Antibody Fv design against a Halorubrum type IV pilin

The target is a type IV pilin, a subunit of cell-surface filaments, from Halorubrum sp. Atlit-26R.

Target sequence: MDTLKSSASSSNLTRRLGLGDQLGDTAPQATFTIDDNSTDTINITKTGGQSIDGDDLALSVDGERVNESIGGGPWQTGERRQISSDSEFAGGEAVVRIIHDPSGNAIFERTWDFS

The site is a largely acidic surface of loops and strands that includes target Asp62, Glu64, Glu68, Asp86 and Glu93. The binder is an antibody Fv.

Starting design: VH: EVKLVESGGGLVKPGGSLKLSCAASGFTLSEYLMSWIRQTPEKRLEWVATITGRRGITYYPDSVKGRFTISKDNARNTLYLQMSSLRSGDTALYYCTRENGDLGYVGVWGQGTTVTVSS VL: DVLMTQTPLSLPVSLGDQASISCRSSQSLVDKNGNNFLEWYLQKPGQSPKLLIYKASKRASGVPDRFSGSGSGTDFTLKISRVEAEDLGVYYCFQDLKRPGTFGSGTKLEIK

This is the structural model for those sequences.
């Protein structure tokens, strides 16, 4: 429920979503929050927008894809998904993205401190 | 507009060194995984270096490990490839690339800069 | 490193023909979720490579349905049901499941 989006964060997300609309398939519109992480997992809740098939979504951390798809079928608002990585996230600040593979666009982007 | 422009290619003798540059515009380079991919005269594509986003972790294939160094200057939004101990097999068109959410390295490619290693 | 072997290296065709390109990997390309993580790229003359197929069989956005990918594990195929002039160029398979990412040797699709 508590999103990390501020006015500045919202403007960045809006700009990226607008760019997706110019690149072929339209990226779905949705909002998310990062809830927490462990050494090799991250928990993300979908907070709004369109239902999106998790099999079309991937997680990127620090510019590197950390799984092949988020999975779990259609992702509805209010649902939390835990995403596991084969490698440790390692401490420090990184950009977390959710990639919509059919459109090729990031639909979520947030800097997160993995501590 | 997202754009990558490579420079610094040229003719060099075996054993020599060369530093390639890649100027990035339209995005913040430190937020993305960046790579160098080369294309040989035989049209083979070979990955040669990767650097991760803010943490700057680097990866190399065995063929260039110890001879090539990828780096970046975030203040200048520029990616580099320092090449040393060059061999004739390093002759190629060197592409700067960015992963942009597609599955693989074919997100954003520059036009390439040519390196020729010849005695 | 994962070796990617493409055949044929050159494939002359007439427009309208079906074309078939093979890619074999030295290691399995199945990820921990059961997906075959193999990509196909086309490089047209004078251009950078562009993604055609991901996850072995899924077409990237804007790719015509005459392109299809198939295969699993270590053996993969790209088919073009009716070759058009815009399809000419060099086709590459690629994996980045097992670091480092590696490309196949390329297959030049050209007019007979």
């Amino acid at each position: 429920m508590d999103t990390l989006k501020s006015s500045a964060s919202s403007s960045n997300l809006t700009r990226r979503l607008g760019l997706g609309d110019q690149l072929g398939d339209t990226a779905p519109q949705a909002t998310f929050t990062i809830d927490d992480n462990s050494t090799d997992t991250i928990n993300i809740t979908k907070t709004g927008g369109q239902s999106i098939d998790g099999d079309d979504l991937a997680l990127s951390v620090d510019g590197e894809r950390v799984n092949e798809s988020i999975g779990g079928g259609p992702w509805q608002t209010g649902e939390r998904r835990q995403i596991s990585s084969d490698s440790e996230f390692a401490g420090g600040e990184a950009v977390v993205r959710i990639i919509h593979d059919p459109s090729g666009n990031a639909i979520f982007e947030r800097t997160w401190d993995f501590s | 507009e997202v754009k990558l422009v490579e420079s610094g290619g040229g003719l060099v003798k075996p054993g020599g060194s060369l530093k390639l540059s890649c100027a990035a515009s339209g995005f913040t380079l430190s937020e993305y995984l960046m790579s160098w991919i080369r294309q040989t005269p035989e049209k083979r594509l070979e990955w040669v270096a990767t650097i991760t986003g803010r943490r700057g972790i680097t990866y190399y294939p065995d063929s260039v490990k110890g001879r090539f160094t990828i780096s970046k200057d975030n203040a200048r939004n520029t990616l580099y490839l320092q090449m040393s101990s060059l061999r004739s097999g390093d002759t190629a068109l060197y592409y700067c690339t960015r992963e942009n959410g597609d599955l693989g390295y074919v997100g954003v490619w520059g036009q390439g800069t040519t390196v020729t290693v010849s005695s | 490193d994962v070796l990617m072997t493409q055949t044929p290296l050159s494939l002359p065709v007439s427009l309208g023909d079906q074309a078939s390109i093979s890619c074999r990997s030295s290691q399995s390309l199945v990820d921990k979720n059961g997906n075959n993580f193999l990509e196909w790229y086309l490089q047209k003359p004078g251009q950078s490579p562009k993604l055609l197929i991901y996850k072995a069989s899924k077409r990237a956005s804007g790719v015509p349905d005459r392109f299809s990918g198939s295969g699993s594990g270590t053996d993969f195929t790209l088919k073009i049901s009716r070759v058009e002039a815009e399809d000419l160029g060099v086709y590459y398979c690629f994996q980045d499941l097992k670091r480092p990412g590696t490309f196949g040797s390329g297959t030049k699709l050209e007019i007979k």

Binder residues carry the prefix H: (heavy chain) or L: (light chain), and unprefixed residues belong to the target. Numbering runs sequentially along each chain. All structures and binding outcomes described here are computed, and none comes from an experiment. Each variant is made from, and compared with, the parent sequence, meaning the best design up to that point.

1. L:p.Ser61His leaves predicted binding about unchanged. In CDR-L2, L:Ser61 rests against target Asp25 and hydrogen-bonds to its backbone, whereas histidine finds no lasting partner. Elsewhere, L:Tyr54 gains a hydrogen bond to the backbone of target Asp101 and L:Leu97 meets target Asn67, while H:Glu31 leaves target Val95. These changes may offset one another, and the parent sequence keeps serine.

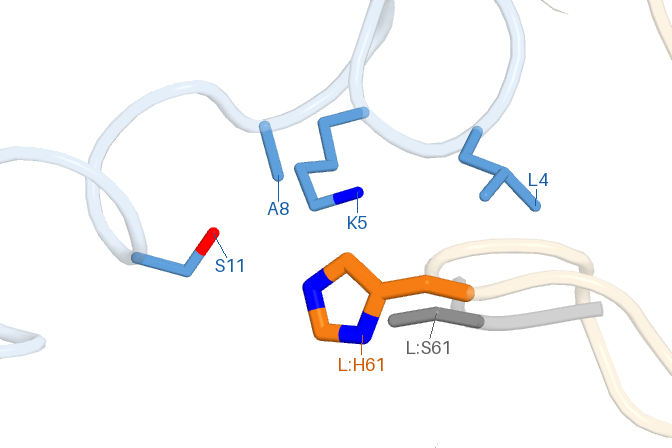
L:p.Ser61His near target Leu4, Lys5, Ala8 and Ser11, with the old binder laid onto the new pose (old side chain gray, new one orange, target residues blue). In every panel, a dashed line is a polar contact in that particular model; the text goes by what most predictions agree on, which may be fewer bonds.

2. H:p.Arg55Val is strongly disfavored by the calculation. In CDR-H2, H:Arg55 lies against target Asp62, forming both a salt bridge and a backbone hydrogen bond with it. With valine, the binder cannot be placed reliably on the target. A short, uncharged side chain cannot replace the salt bridge, which plausibly contributes to the loss.

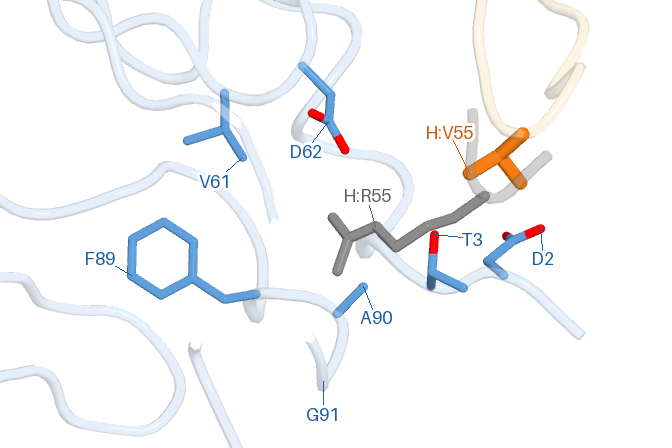
H:p.Arg55Val, with target residues including Val61, Asp62, Phe89 and Ala90.

3. The H:p.Gly107Asp variant is predicted to bind more weakly. H:Gly107 in CDR-H3 has no persistent contact with the target, and the variant has no well-defined binding mode, so contacts do not explain the result. The loop may need glycine's small size or backbone freedom here.

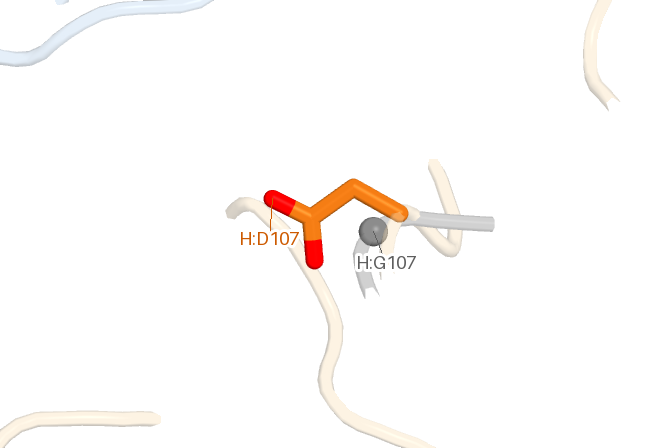
H:p.Gly107Asp laid onto the parent pose, with no target residue near enough to draw.

4. The calculation strongly disfavors L:p.Asp31Arg. In CDR-L1, L:Asp31 sits against target Glu68, bringing like charges together. Arginine could in principle turn that repulsion into attraction, yet the modelled complex becomes uncertain. Its bulk, or an effect on the loop's shape, may outweigh any benefit of charge.

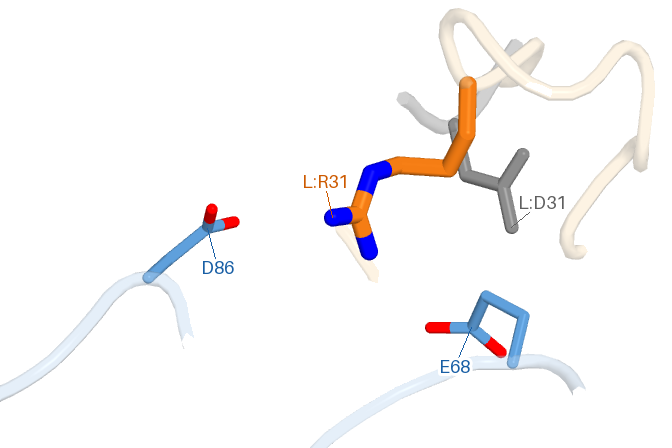
L:p.Asp31Arg laid onto the parent pose, beside target Glu68 and Asp86.

5. With L:p.Arg99Met, the Fv is predicted to bind much more weakly. L:Arg99 in CDR-L3 forms a salt bridge with target Glu64. Methionine keeps much of the length but none of the charge, and no dependable pose emerges, suggesting that the charged tip is what matters.

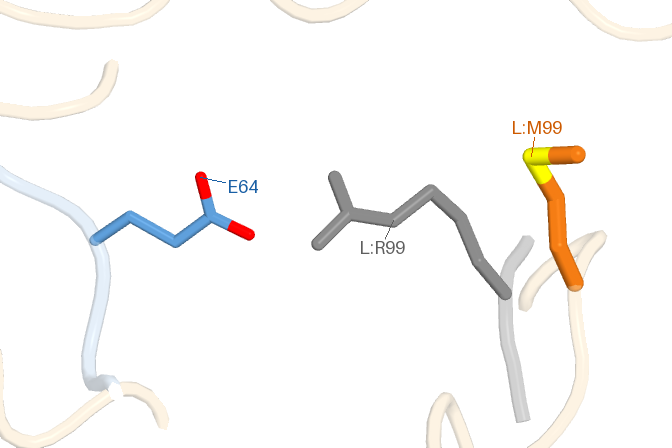
L:p.Arg99Met laid onto the parent pose, beside target Glu64.

6. H:p.Arg55Lys is disfavored, though less severely than valine at the same position. Lysine retains the positive charge facing target Asp62, but the binder's placement is again uncertain. Together, these variants suggest that charge or length helps, and that arginine's flat guanidinium group adds a hydrogen-bonding geometry that lysine cannot match.

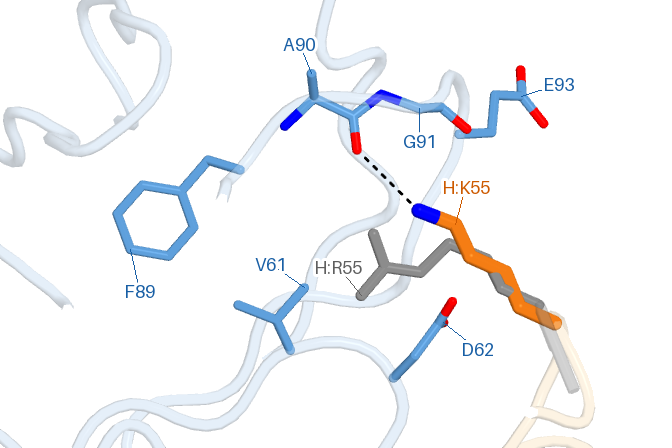
H:p.Arg55Lys, with target residues including Asp62, Phe89, Ala90 and Glu93.

7. H:p.Leu33Glu weakens predicted binding. H:Leu33 in CDR-H1 lies against target Gly63 and Glu64, and the glutamate variant settles into no clear pose. A likely cause is that a carboxylate replaces a nonpolar contact right beside an acidic target residue.

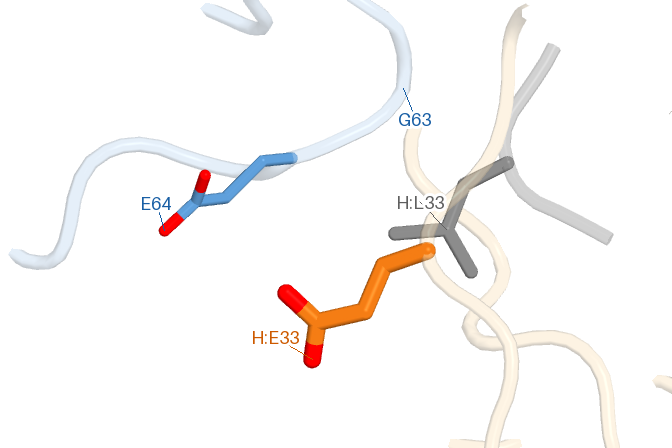
H:p.Leu33Glu beside target Gly63 and Glu64.

8. H:p.Glu99Thr is favored by the calculation and enters the parent sequence. Both the old and the new residue at this CDR-H3 position only graze target Gly63. L:Leu97 gains contact with target Asn67, but that also occurs in variant 1 without net benefit. The contacts therefore explain little, although removing a negative charge near an acidic loop may help.

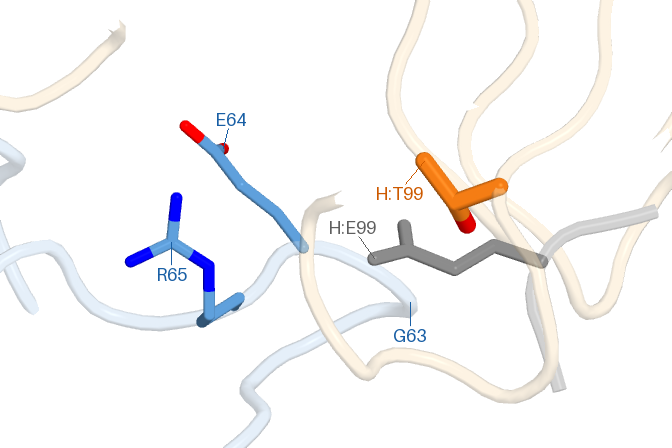
H:p.Glu99Thr near target Gly63, Glu64 and Arg65.

9. The H:p.Leu33Phe variant is predicted to bind far more weakly. Leucine's fit against target Gly63 and Glu64 gives way to an unreliable model of the complex. Phenylalanine is also nonpolar, so its larger, rigid ring is the probable difficulty. Taken with the glutamate result, this suggests that both shape and polarity matter here.

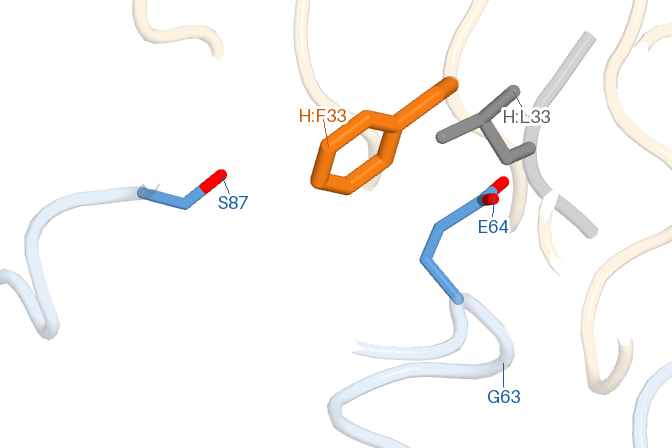
H:p.Leu33Phe with target Gly63, Glu64 and Ser87.

10. H:p.Glu31Phe + H:p.Gly104Asn is strongly disfavored. In the parent sequence, H:Glu31 in CDR-H1 only brushes target Gly63 and Arg97, and H:Gly104 in CDR-H3 has marginal contact with target Arg65. The variant has no trustworthy pose. Replacing an acid near target Arg97 with a bulky ring could be costly, as could losing a loop glycine, but the effects cannot be separated.

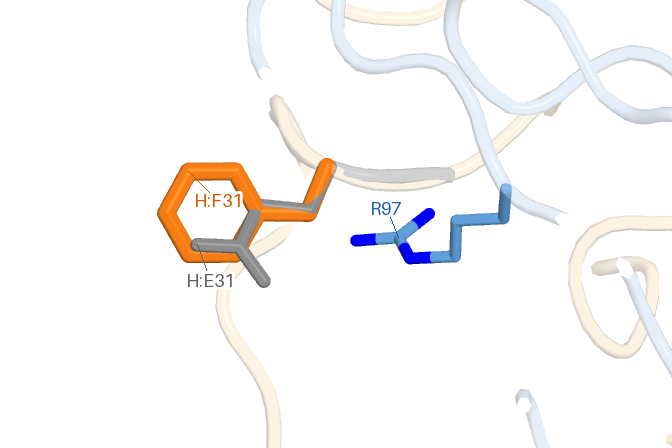
H:p.Glu31Phe laid onto the parent pose, near target Arg97.

11. Much weaker binding is predicted for H:p.Gly53Ile. H:Gly53 in CDR-H2 makes a backbone-to-backbone hydrogen bond with target Asp62, which requires a close approach. With isoleucine the binding mode is unresolved, perhaps because a branched side chain crowds the contact or distorts the turn.

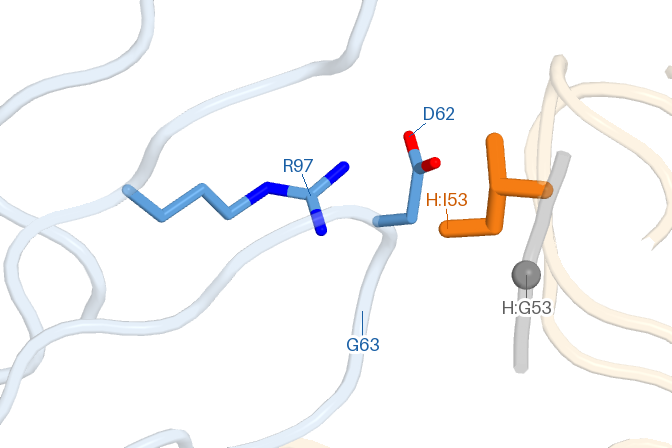
H:p.Gly53Ile with target Asp62, Gly63 and Arg97.

12. L:p.Asp31Arg, now in the parent sequence carrying H:Thr99, is again strongly disfavored. Here L:Asp31 remains near target Glu68 but also hydrogen-bonds to the side chain and backbone of target Ser69. Arginine once more leaves the pose in doubt. A short hydrogen-bond acceptor seems to suit this position despite the neighboring like charge.

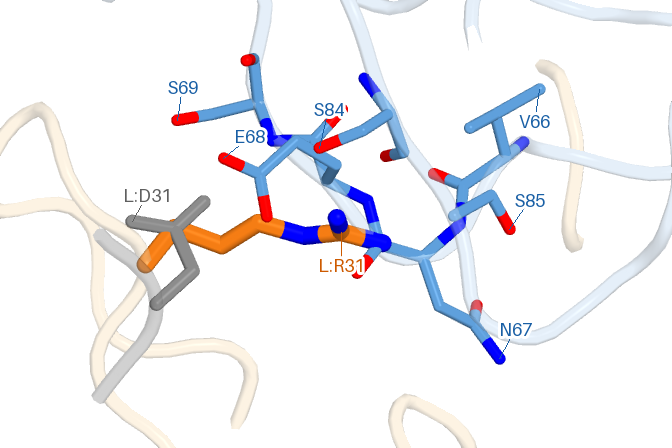
L:p.Asp31Arg laid onto the parent pose, with target residues including Asn67, Glu68 and Ser69.

13. With L:p.Asn33Thr, the binder is predicted to bind more weakly. L:Asn33 in CDR-L1 hydrogen-bonds to the backbone and side chain of target Ser69 and rests on target Gly71. Threonine scarcely reaches Ser69, the pose shifts, and L:Asp31 loses its bond to that serine's side chain. Asparagine's longer reach and amide group appear to support this small network.

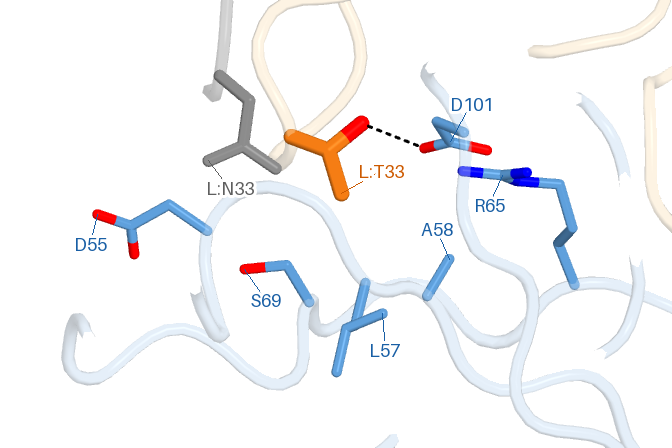
L:p.Asn33Thr, with the old binder laid onto the new pose and target residues including Asp55, Arg65 and Ser69.

14. H:p.Tyr59Trp + L:p.Leu97Arg is predicted to bind more tightly, and both mutations are carried forward. In CDR-H2, the larger ring of H:Trp59 lies against target Glu64, which tyrosine only skims. In CDR-L3, L:Arg97 replaces leucine's packing against target Asn67 with hydrogen bonds involving the backbone of each residue. H:Arg55 also gains a bond to the backbone of target Glu88, while H:Asp102 loses contact with target Ile99. This variant alone cannot assign the gain to either mutation.

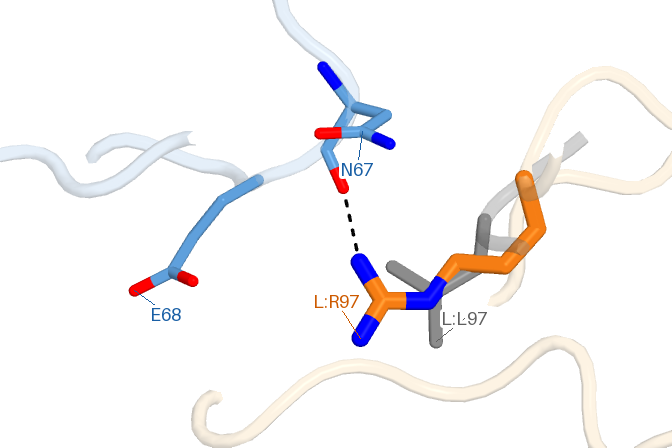
L:p.Leu97Arg beside target Asn67 and Glu68.

15. The calculation strongly favors H:p.Gly101Asp, which joins the parent sequence. At this CDR-H3 position, glycine lightly touches target Ile99, and aspartate touches target Gly104 just as lightly. L:Arg99 gains packing against target Ser87, while H:Leu103 loses its contact with target Gly104. These modest changes do not account for so large a gain. Aspartate might steady the loop, but that is conjecture.

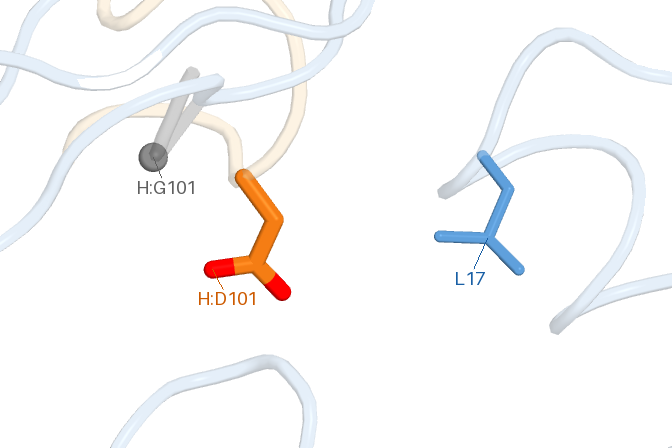
H:p.Gly101Asp with target Leu17.

16. The H:p.Asp102Phe variant is predicted to bind much more weakly. H:Asp102 in CDR-H3 rests on target Gly104, whereas phenylalanine spreads across target Arg97, Ile99 and Ala106. Meanwhile, H:Leu103 loses its packing against target Asp101, and H:Tyr105 loses its hydrogen bond to target Arg65. The ring seems to make its own contacts at the expense of the rest of the loop.

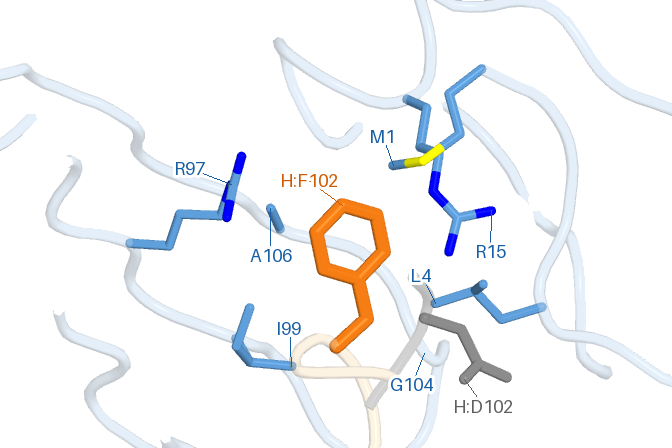
H:p.Asp102Phe, with target residues including Arg97, Ile99, Gly104 and Ala106.

17. The reversion L:p.Arg97Leu is disfavored, so arginine stays. Leucine lies against target Asn67 and keeps the hydrogen bond made through its own backbone, but the bond to the target's backbone disappears. The salt bridge from L:Lys98 to target Asp86 and the hydrogen bond from L:Arg99 to target Ser87 are also lost. This isolates a contribution from L:Arg97 in the current parent sequence, possibly through positioning CDR-L3, and leaves that of H:Trp59 unknown.

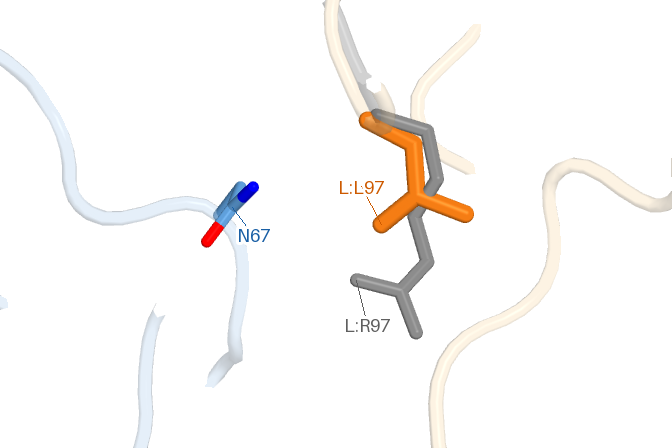
L:p.Arg97Leu beside target Asn67.

The best design overall is variant 15, which carries H:p.Tyr59Trp + H:p.Glu99Thr + H:p.Gly101Asp + L:p.Leu97Arg. It is predicted to bind much more tightly than the starting design, and its interface is modelled with confidence.

Final design: VH: EVKLVESGGGLVKPGGSLKLSCAASGFTLSEYLMSWIRQTPEKRLEWVATITGRRGITWYPDSVKGRFTISKDNARNTLYLQMSSLRSGDTALYYCTRTNDDLGYVGVWGQGTTVTVSS VL: DVLMTQTPLSLPVSLGDQASISCRSSQSLVDKNGNNFLEWYLQKPGQSPKLLIYKASKRASGVPDRFSGSGSGTDFTLKISRVEAEDLGVYYCFQDRKRPGTFGSGTKLEIK

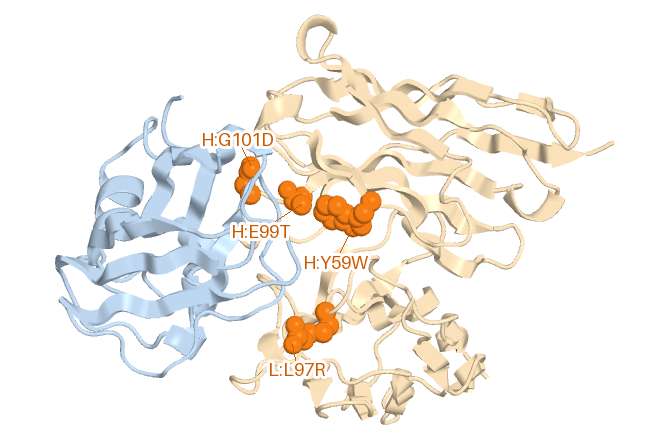
The whole final complex, with the target pale blue, the binder pale orange and side chains that differ from the start as orange spheres.

Against this target, the predictions favor a binder that closely fits the acidic loop from Asp62 to Glu64. Arginine is preferred at H:55, paired with target Asp62, and at L:99, paired with target Glu64. Around them, the preference is for glycine at H:53, allowing a close backbone approach, and a medium-sized, nonpolar leucine at H:33. H:Trp59 also lies on this loop, though it is never tested alone.

Along target Asn67 to Ser69, the predictions favor hydrogen-bonding side chains: arginine at L:97, aspartate at L:31 and asparagine at L:33. In CDR-H3 they favor threonine at H:99, aspartate at H:101 and H:102, and glycine at H:107, even though most of these have little or no direct contact with the target.

The calculations argue against replacing the arginines at H:55 and L:99, even with lysine at H:55, and against an acid or an aromatic ring at H:33 or added bulk at H:53 or H:102. They also disfavor reversing the charge at L:31, so positive charge appears useful on this acidic surface only where the local geometry suits it.